The site on this gp53-like domain-containing protein from Enterobacteriaceae posed the problem of covering a largely nonpolar stretch of β-structure. Its strands presented aromatic rings, branched aliphatic side chains and a proline, mixed with threonines and amides. A binder had to fit closely over the hydrocarbon while leaving the polar groups access to water or a hydrogen-bonding partner.

The target sequence was: MSAFASGSGYQKLPGGYILQWGSANAGNSASTGISNTFPIPFPSGIIIITTGQIDPSYTSAQQPAAVGISSPTLTGFIAKSAAANTDAFNYLAIGY

The starting design, a helical minibinder of 94 residues, was: DEEEFDEEELEEEANRIVDRLIKILKSMGRSQLKQVKKALKRLIEHLEASIKDAKTVKELRYYRYYYEVLRKLARYINRVLGDDDDDDDDFDFD

All structures and outcomes were computed, so they describe predicted interface quality, untested by experiment.

In the starting model, the binder's first helix laid R20, L21 and I24 against target W21. The second crossed a patch that included target Y17, I47, I48, L92 and I94, and the third covered target Q11, L13 and P14. Each variant carried mutations in the binder and was compared with the baseline, the best design up to that point.

## Variant 1: positions 27 and 39

The mutations were S to V at position 27 and A to Q at position 39. The serine, in the first helix, lay against target G52 and Q53 and hydrogen-bonded to target N90 and, backbone to backbone, Q53. The alanine, in the second helix, only grazed target I47, I48 and I94.

The modelled interface deteriorated sharply. The glutamine pressed against those isoleucines, the binder shifted, and position 27 lost its hydrogen bonds. Binder R20 and R42 also parted from target W21 and I47, respectively. A long polar side chain may have been too much for the space at 39, although the valine could have contributed.

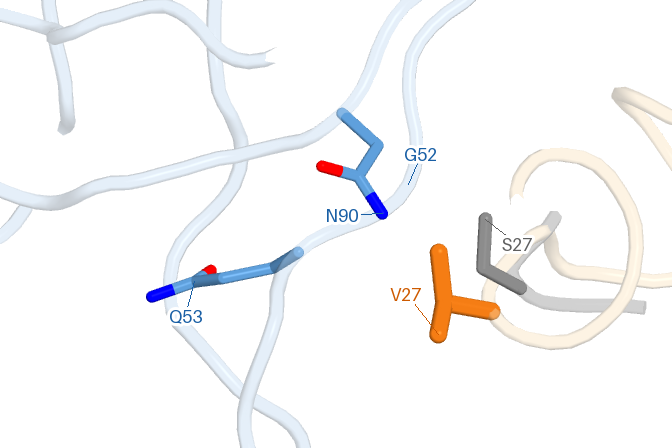
S to V at position 27 beside target G52, Q53 and N90, with the old side chain in gray, the new one in orange and target residues in blue. These views use one predicted model apiece and draw its polar contacts as dashes; only those that persist from model to model count as bonds in the text.

## Variant 2: positions 27 and 62

S to T at position 27 altered the same contact with target G52, Q53 and N90, while Y to M at position 62 replaced a third-helix ring that skimmed target P14.

Predicted binding was essentially unchanged, and the baseline stood. Threonine kept the packing and the backbone hydrogen bond but not the bond to target N90, and methionine made no lasting contact. Neither lost interaction appeared essential here.

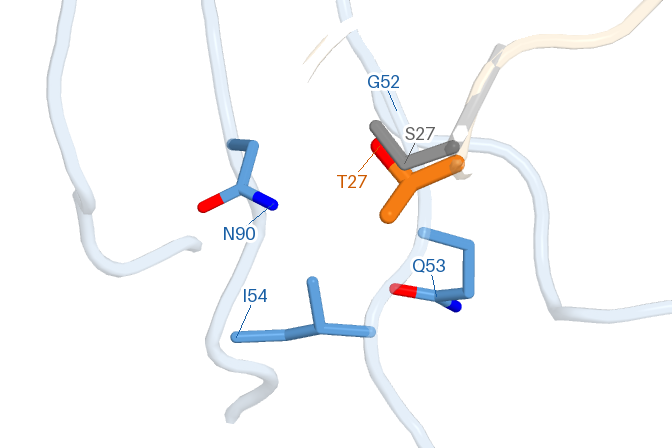
S to T at position 27, with target G52, Q53, I54 and N90.

## Variant 3: positions 23 and 35

This variant combined K to Y at position 23 with Q to I at position 35. The first-helix lysine had no regular partner, and the second-helix glutamine rested on target I48.

The modelled interface held level, so neither mutation was kept. Tyrosine brushed target N90, and isoleucine reached target T50 as well as I48. These extra contacts brought no evident benefit.

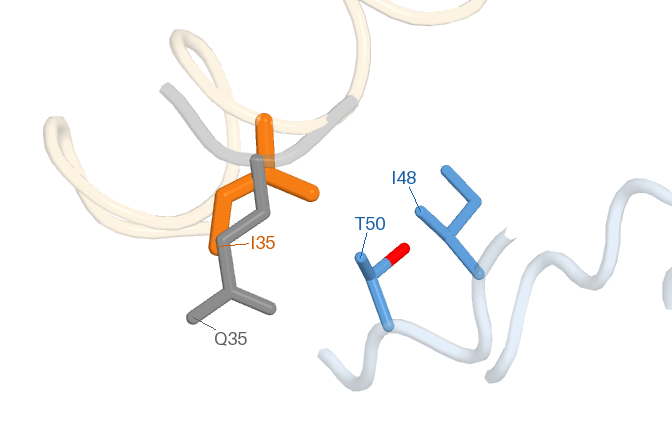
Q to I at position 35, with target I48 and T50.

## Variant 4: positions 13 and 35

E to R at position 13 reversed a first-helix charge at the fringe of target Q11, and Q to Y at position 35 replaced the amide lying on target I48.

The pair was expected neither to help nor to hurt, and was set aside. Arginine remained marginal, tyrosine only skimmed target I48, and binder R42 left target I47. This part of the interface seemed tolerant of looser packing.

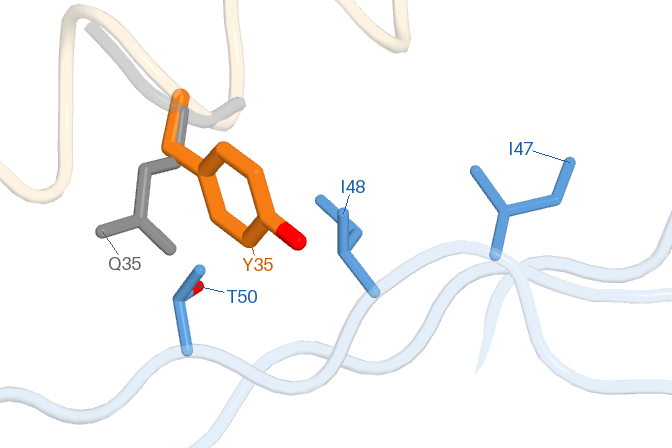
Q to Y at position 35, with target I47, I48 and T50.

## Variant 5: positions 28 and 39

M to I at position 28 changed a loop residue that covered target T50 and T51. It came with A to L at position 39, where the methyl group lay just within reach of target I47, I48 and I94.

The mutations were predicted to impair binding severely and were discarded. The binder could no longer be placed reliably, leaving no contacts to interpret. Crowding at 39 and loss of methionine's flexible reach were both plausible causes.

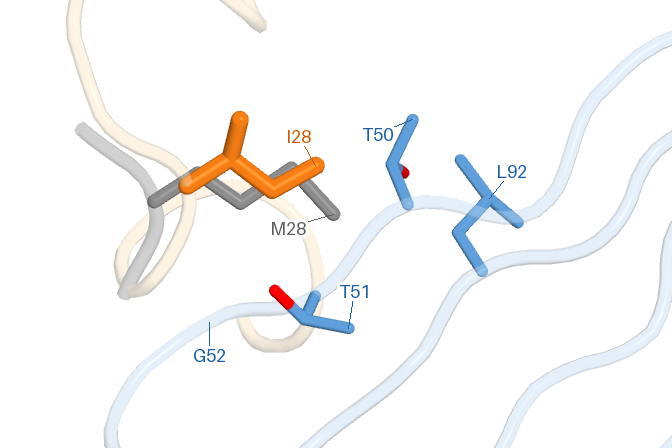
M to I at position 28, superimposed on the baseline pose, with target T50, T51, G52 and L92.

## Variant 6: positions 35 and 43

Q to N at position 35 shortened the side chain on target I48. L to F at position 43 enlarged a second-helix residue seated against target Y17 and I94.

A large deterioration of the modelled interface followed. Phenylalanine added a contact with target L13, while asparagine only grazed target T50. The binder moved, bringing its Q32 onto target T51 and its R42 off target I47. Since position 35 had tolerated other changes, the ring's bulk was the likelier cause.

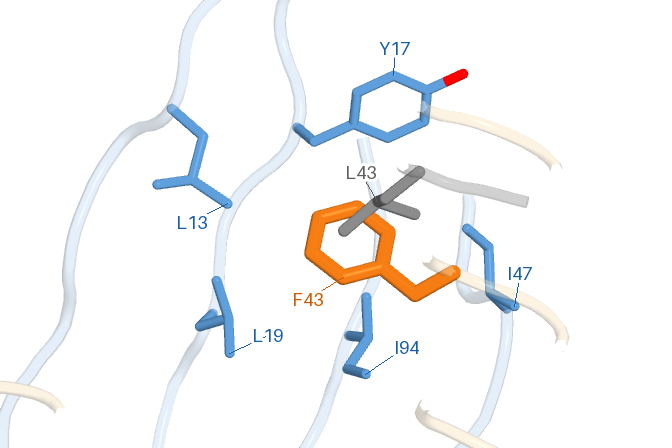
L to F at position 43, with target L13, Y17, L19, I47 and I94.

## Variant 7: positions 20 and 43

The mutations were R to Q at position 20, where arginine lay on target W21, and L to R at position 43, where leucine met target Y17 and I94.

This combination was expected to hurt greatly, and no dependable binding pose emerged. Burying a charge among nonpolar groups costs hydration energy, which made R43 the main suspect, though its effect was not isolated. The starting design remained the baseline.

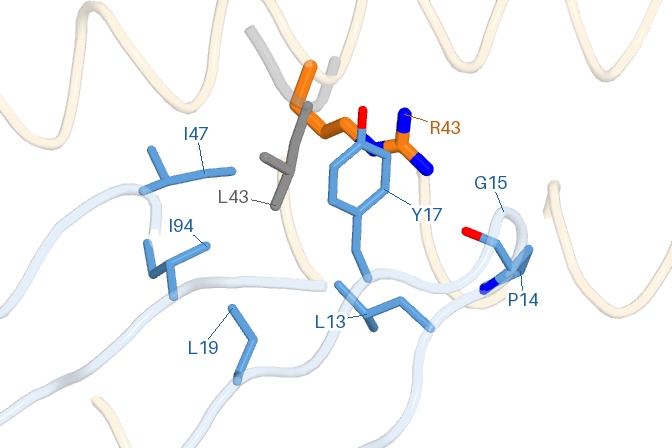
L to R at position 43, superimposed on the baseline pose, with target residues including L13, Y17, L19, I47 and I94.

## Variant 8: positions 23 and 43

K to R at position 23 changed a side chain with no steady partner. L to I at position 43 moved the branch point of the residue touching target Y17 and I94.

The pair was predicted to improve binding and became the baseline. Isoleucine lay against target L13 and Y17, and binder H46 gained a hydrogen bond to that tyrosine. Because R23 still had no steady contact, a better fit at 43 was the more likely explanation, although the mutations were not tested separately.

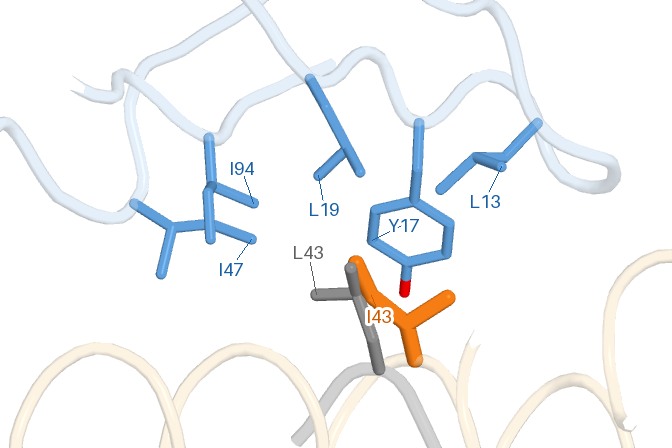
L to I at position 43, with target L13, Y17, L19, I47 and I94.

## Variant 9: positions 13 and 47

E to I at position 13 replaced a glutamate that, in the new baseline, hydrogen-bonded to target S2. L to E at position 47 replaced a second-helix leucine on target P14.

The modelled interface deteriorated, and the variant was dropped. Isoleucine lost the hydrogen bond and merely brushed target Q11. The new glutamate still met the proline, but binder I43 left target L13 and binder H46 lost its bond to target Y17. A carboxylate may have unsettled this nonpolar cluster, with the loss at 13 possibly adding to the cost.

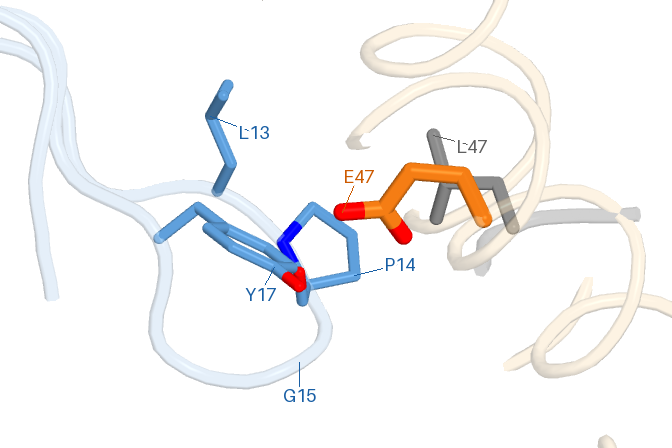
L to E at position 47, with target L13, P14, G15 and Y17.

## Variant 10: positions 27 and 39

S to T at position 27 was now paired with A to F at position 39. In this baseline the serine adjoined target G52 and Q53, and the alanine sat against target I94.

The variant was predicted to impair binding heavily. Threonine preserved the serine's contacts. Phenylalanine reached target I47 and I94, but binder R42 lost target I47 and binder H46 lost its hydrogen bond. As threonine had been tolerated earlier, excess bulk at 39 was the probable cause.

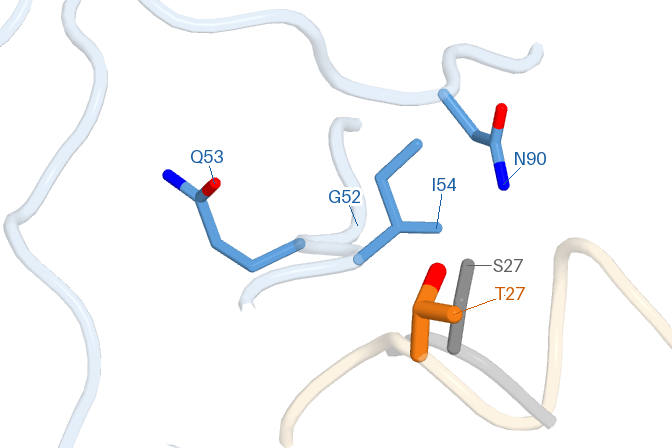
S to T at position 27, with target G52, Q53, I54 and N90.

## Variant 11: positions 21 and 50

L to V at position 21 trimmed a side chain touching target W21 and L92. S to L at position 50 enlarged a second-helix residue that had no persistent contact.

The modelled interface improved, and both mutations joined the baseline. Valine retained only target W21, while leucine joined the residues around target P14. Fuller burial of the proline ring offered a reasonable explanation, but a benefit from the smaller valine could not be excluded.

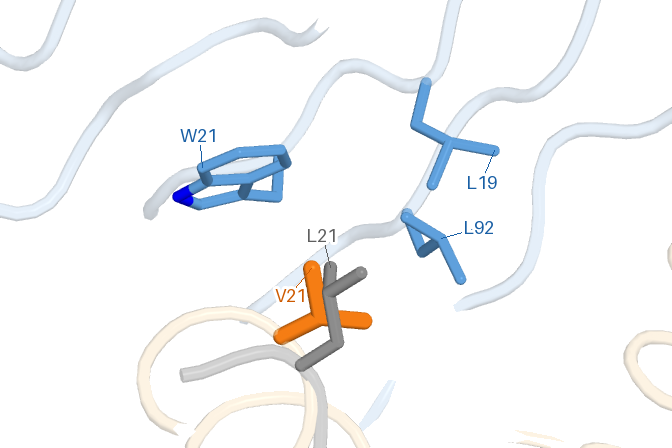
L to V at position 21, with target L19, W21 and L92.

## Variant 12: positions 50 and 62

L to M at position 50 and Y to F at position 62 both changed residues that now rested on target P14.

Predicted binding stayed about the same, and the baseline was retained. Both replacements held the proline, the new methionine also reached target G15, and binder M28 picked up target L92. Nonpolar cover apparently mattered more than the exact side chain.

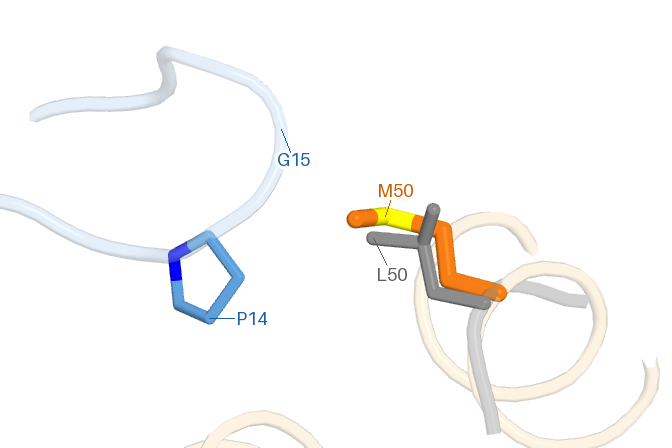
L to M at position 50, with target P14 and G15.

## Variant 13: positions 13 and 24

E to S at position 13 shortened a residue that now grazed target F4, and I to V at position 24 shortened one lying against target W21 and N90.

The modelled interface was comparable, and neither change was adopted. Serine had no stable partner, and valine kept only the tryptophan, suggesting that the lost contacts were dispensable.

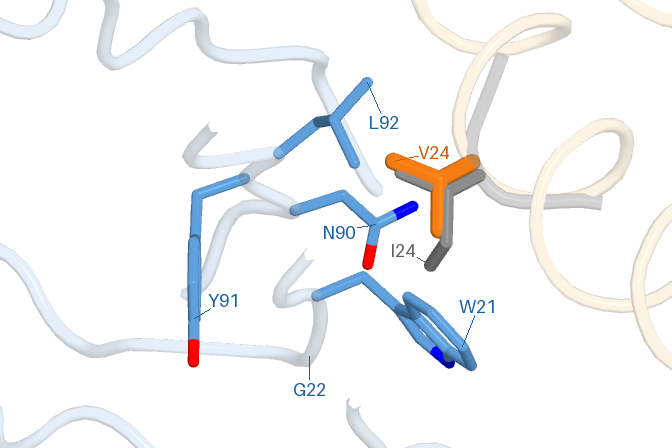
I to V at position 24, with target W21, G22, N90, Y91 and L92.

## Variant 14: positions 32 and 62

Q to V at position 32 changed a second-helix residue in faint contact with target T50 and T51. Y to L at position 62 replaced the ring on target P14.

Together they were expected to hurt, and were not kept. Valine settled on target T50, but leucine lost the proline. That loss may have mattered in this baseline, yet methionine had been tolerated at 62 when the contact was marginal, so the valine could also have been responsible.

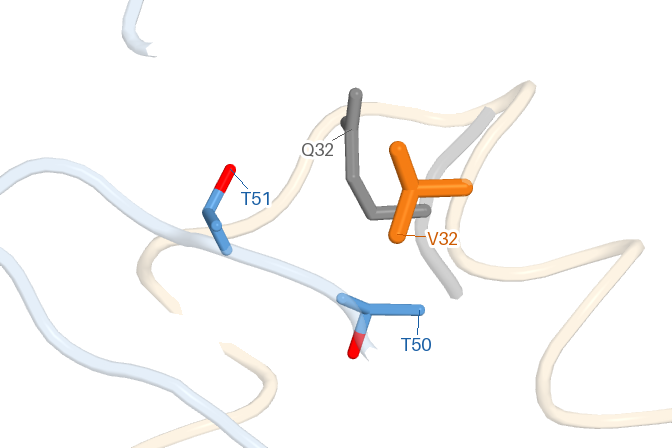
Q to V at position 32, with target T50 and T51.

## Variant 15: positions 43 and 47

I to F at position 43 replaced the residue on target L13 and Y17, and L to V at position 47 shortened one on target P14.

The modelled interface deteriorated markedly. Phenylalanine met target Y17, I47 and I94, valine fell short of the proline, and both position 43 and binder L70 lost target L13. As in variant 6, the ring probably fitted poorly, and the lost packing at 47 may have compounded the problem.

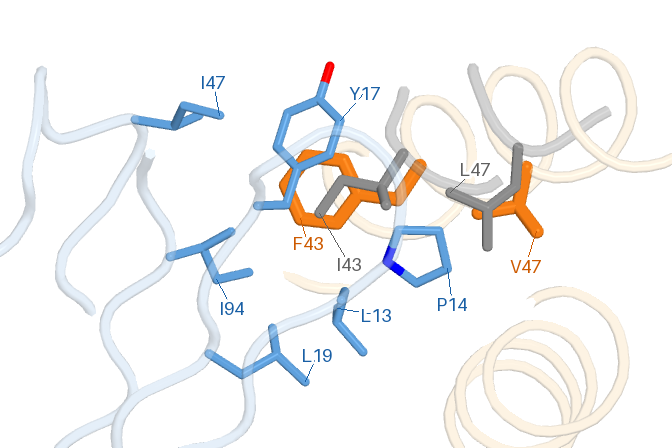
I to F at position 43 and L to V at position 47, with target L13, P14, Y17, L19, I47 and I94.

## Variant 16: positions 20 and 27

R to E at position 20 reversed the charge lying on target F4 and W21. S to T at position 27 again altered the residue beside target G52, Q53 and N90.

Little change in binding was predicted, and the baseline stayed. Glutamate kept the tryptophan contact, threonine kept the hydrogen bonds, and binder M28 gained target L92. A positive charge at 20 therefore seemed unnecessary.

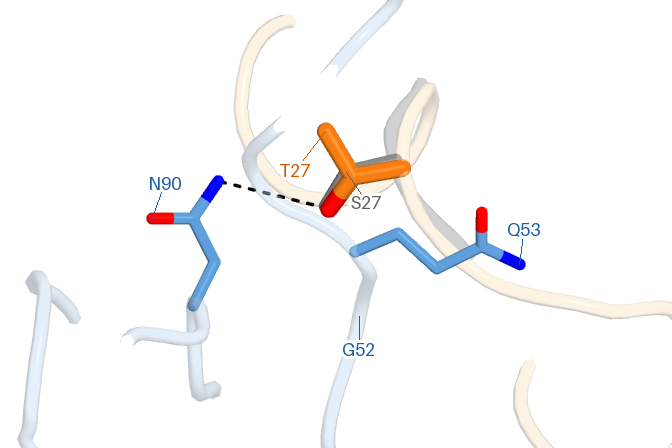
S to T at position 27, with target G52, Q53 and N90.

## Variant 17: positions 35 and 42

Q to V at position 35 and R to Q at position 42 changed second-helix residues resting on target I48 and I47, respectively.

The modelled interface neither improved nor deteriorated, and the mutations were left out. Valine maintained its contact, while glutamine only skimmed target Y17 and I47. Close packing at 42 again appeared optional.

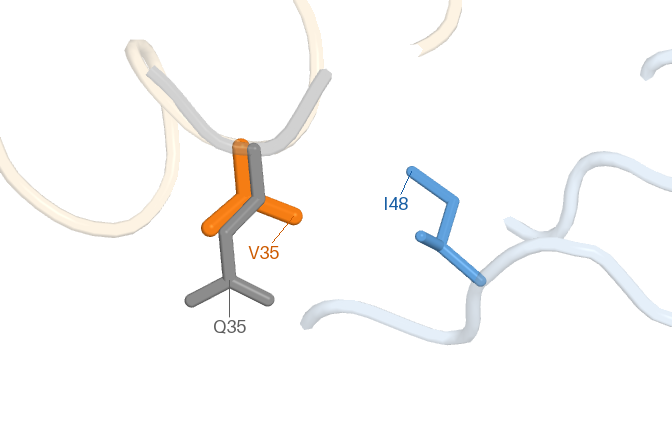
Q to V at position 35, with target I48.

## The resulting design and the target's preferences

The best design was variant 11, which was predicted to improve binding over the start and had a confidently modelled interface. It carried L to V at position 21, K to R at position 23, L to I at position 43 and S to L at position 50.

Its sequence was: DEEEFDEEELEEEANRIVDRVIRILKSMGRSQLKQVKKALKRIIEHLEALIKDAKTVKELRYYRYYYEVLRKLARYINRVLGDDDDDDDDFDFD

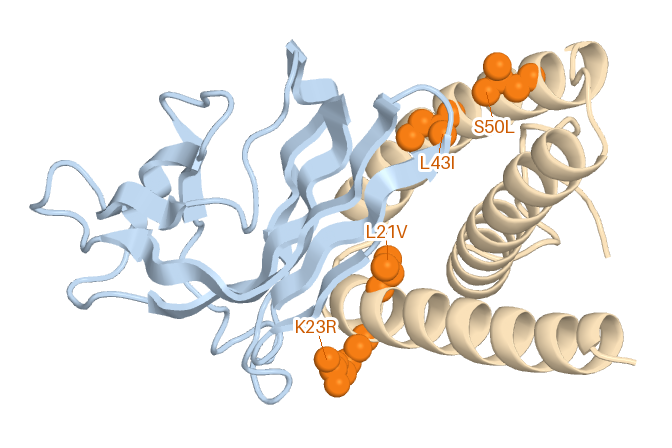
The final complex, with the target in pale blue, the binder in pale orange and side chains that differ from the start as orange spheres.

The predictions favored close nonpolar cover of target L13, P14 and Y17. On the binder, this meant isoleucine at 43, leucine at 47, leucine or methionine at 50 and perhaps an aromatic ring at 62, alongside the unvaried Y63, Y66 and L70. Binder H46 and Y66 added hydrogen bonds to target Y17 and Q11, respectively.

Elsewhere, the favored design placed aliphatic residues at 21 and 24 against target W21, and binder M28 and V36 over target T50. Serine or threonine at 27 preserved the backbone hydrogen bond to target Q53. Binder positions 13, 20, 23, 35 and 42 each accepted a change of chemistry with little predicted effect.

The features to avoid, all inferred from paired mutations, were a side chain much larger than alanine at 39, an aromatic or charged residue at 43, and a charged or shortened one at 47. Valine at 27 and isoleucine at 28 remained suspect, since each appeared only alongside an enlargement at 39.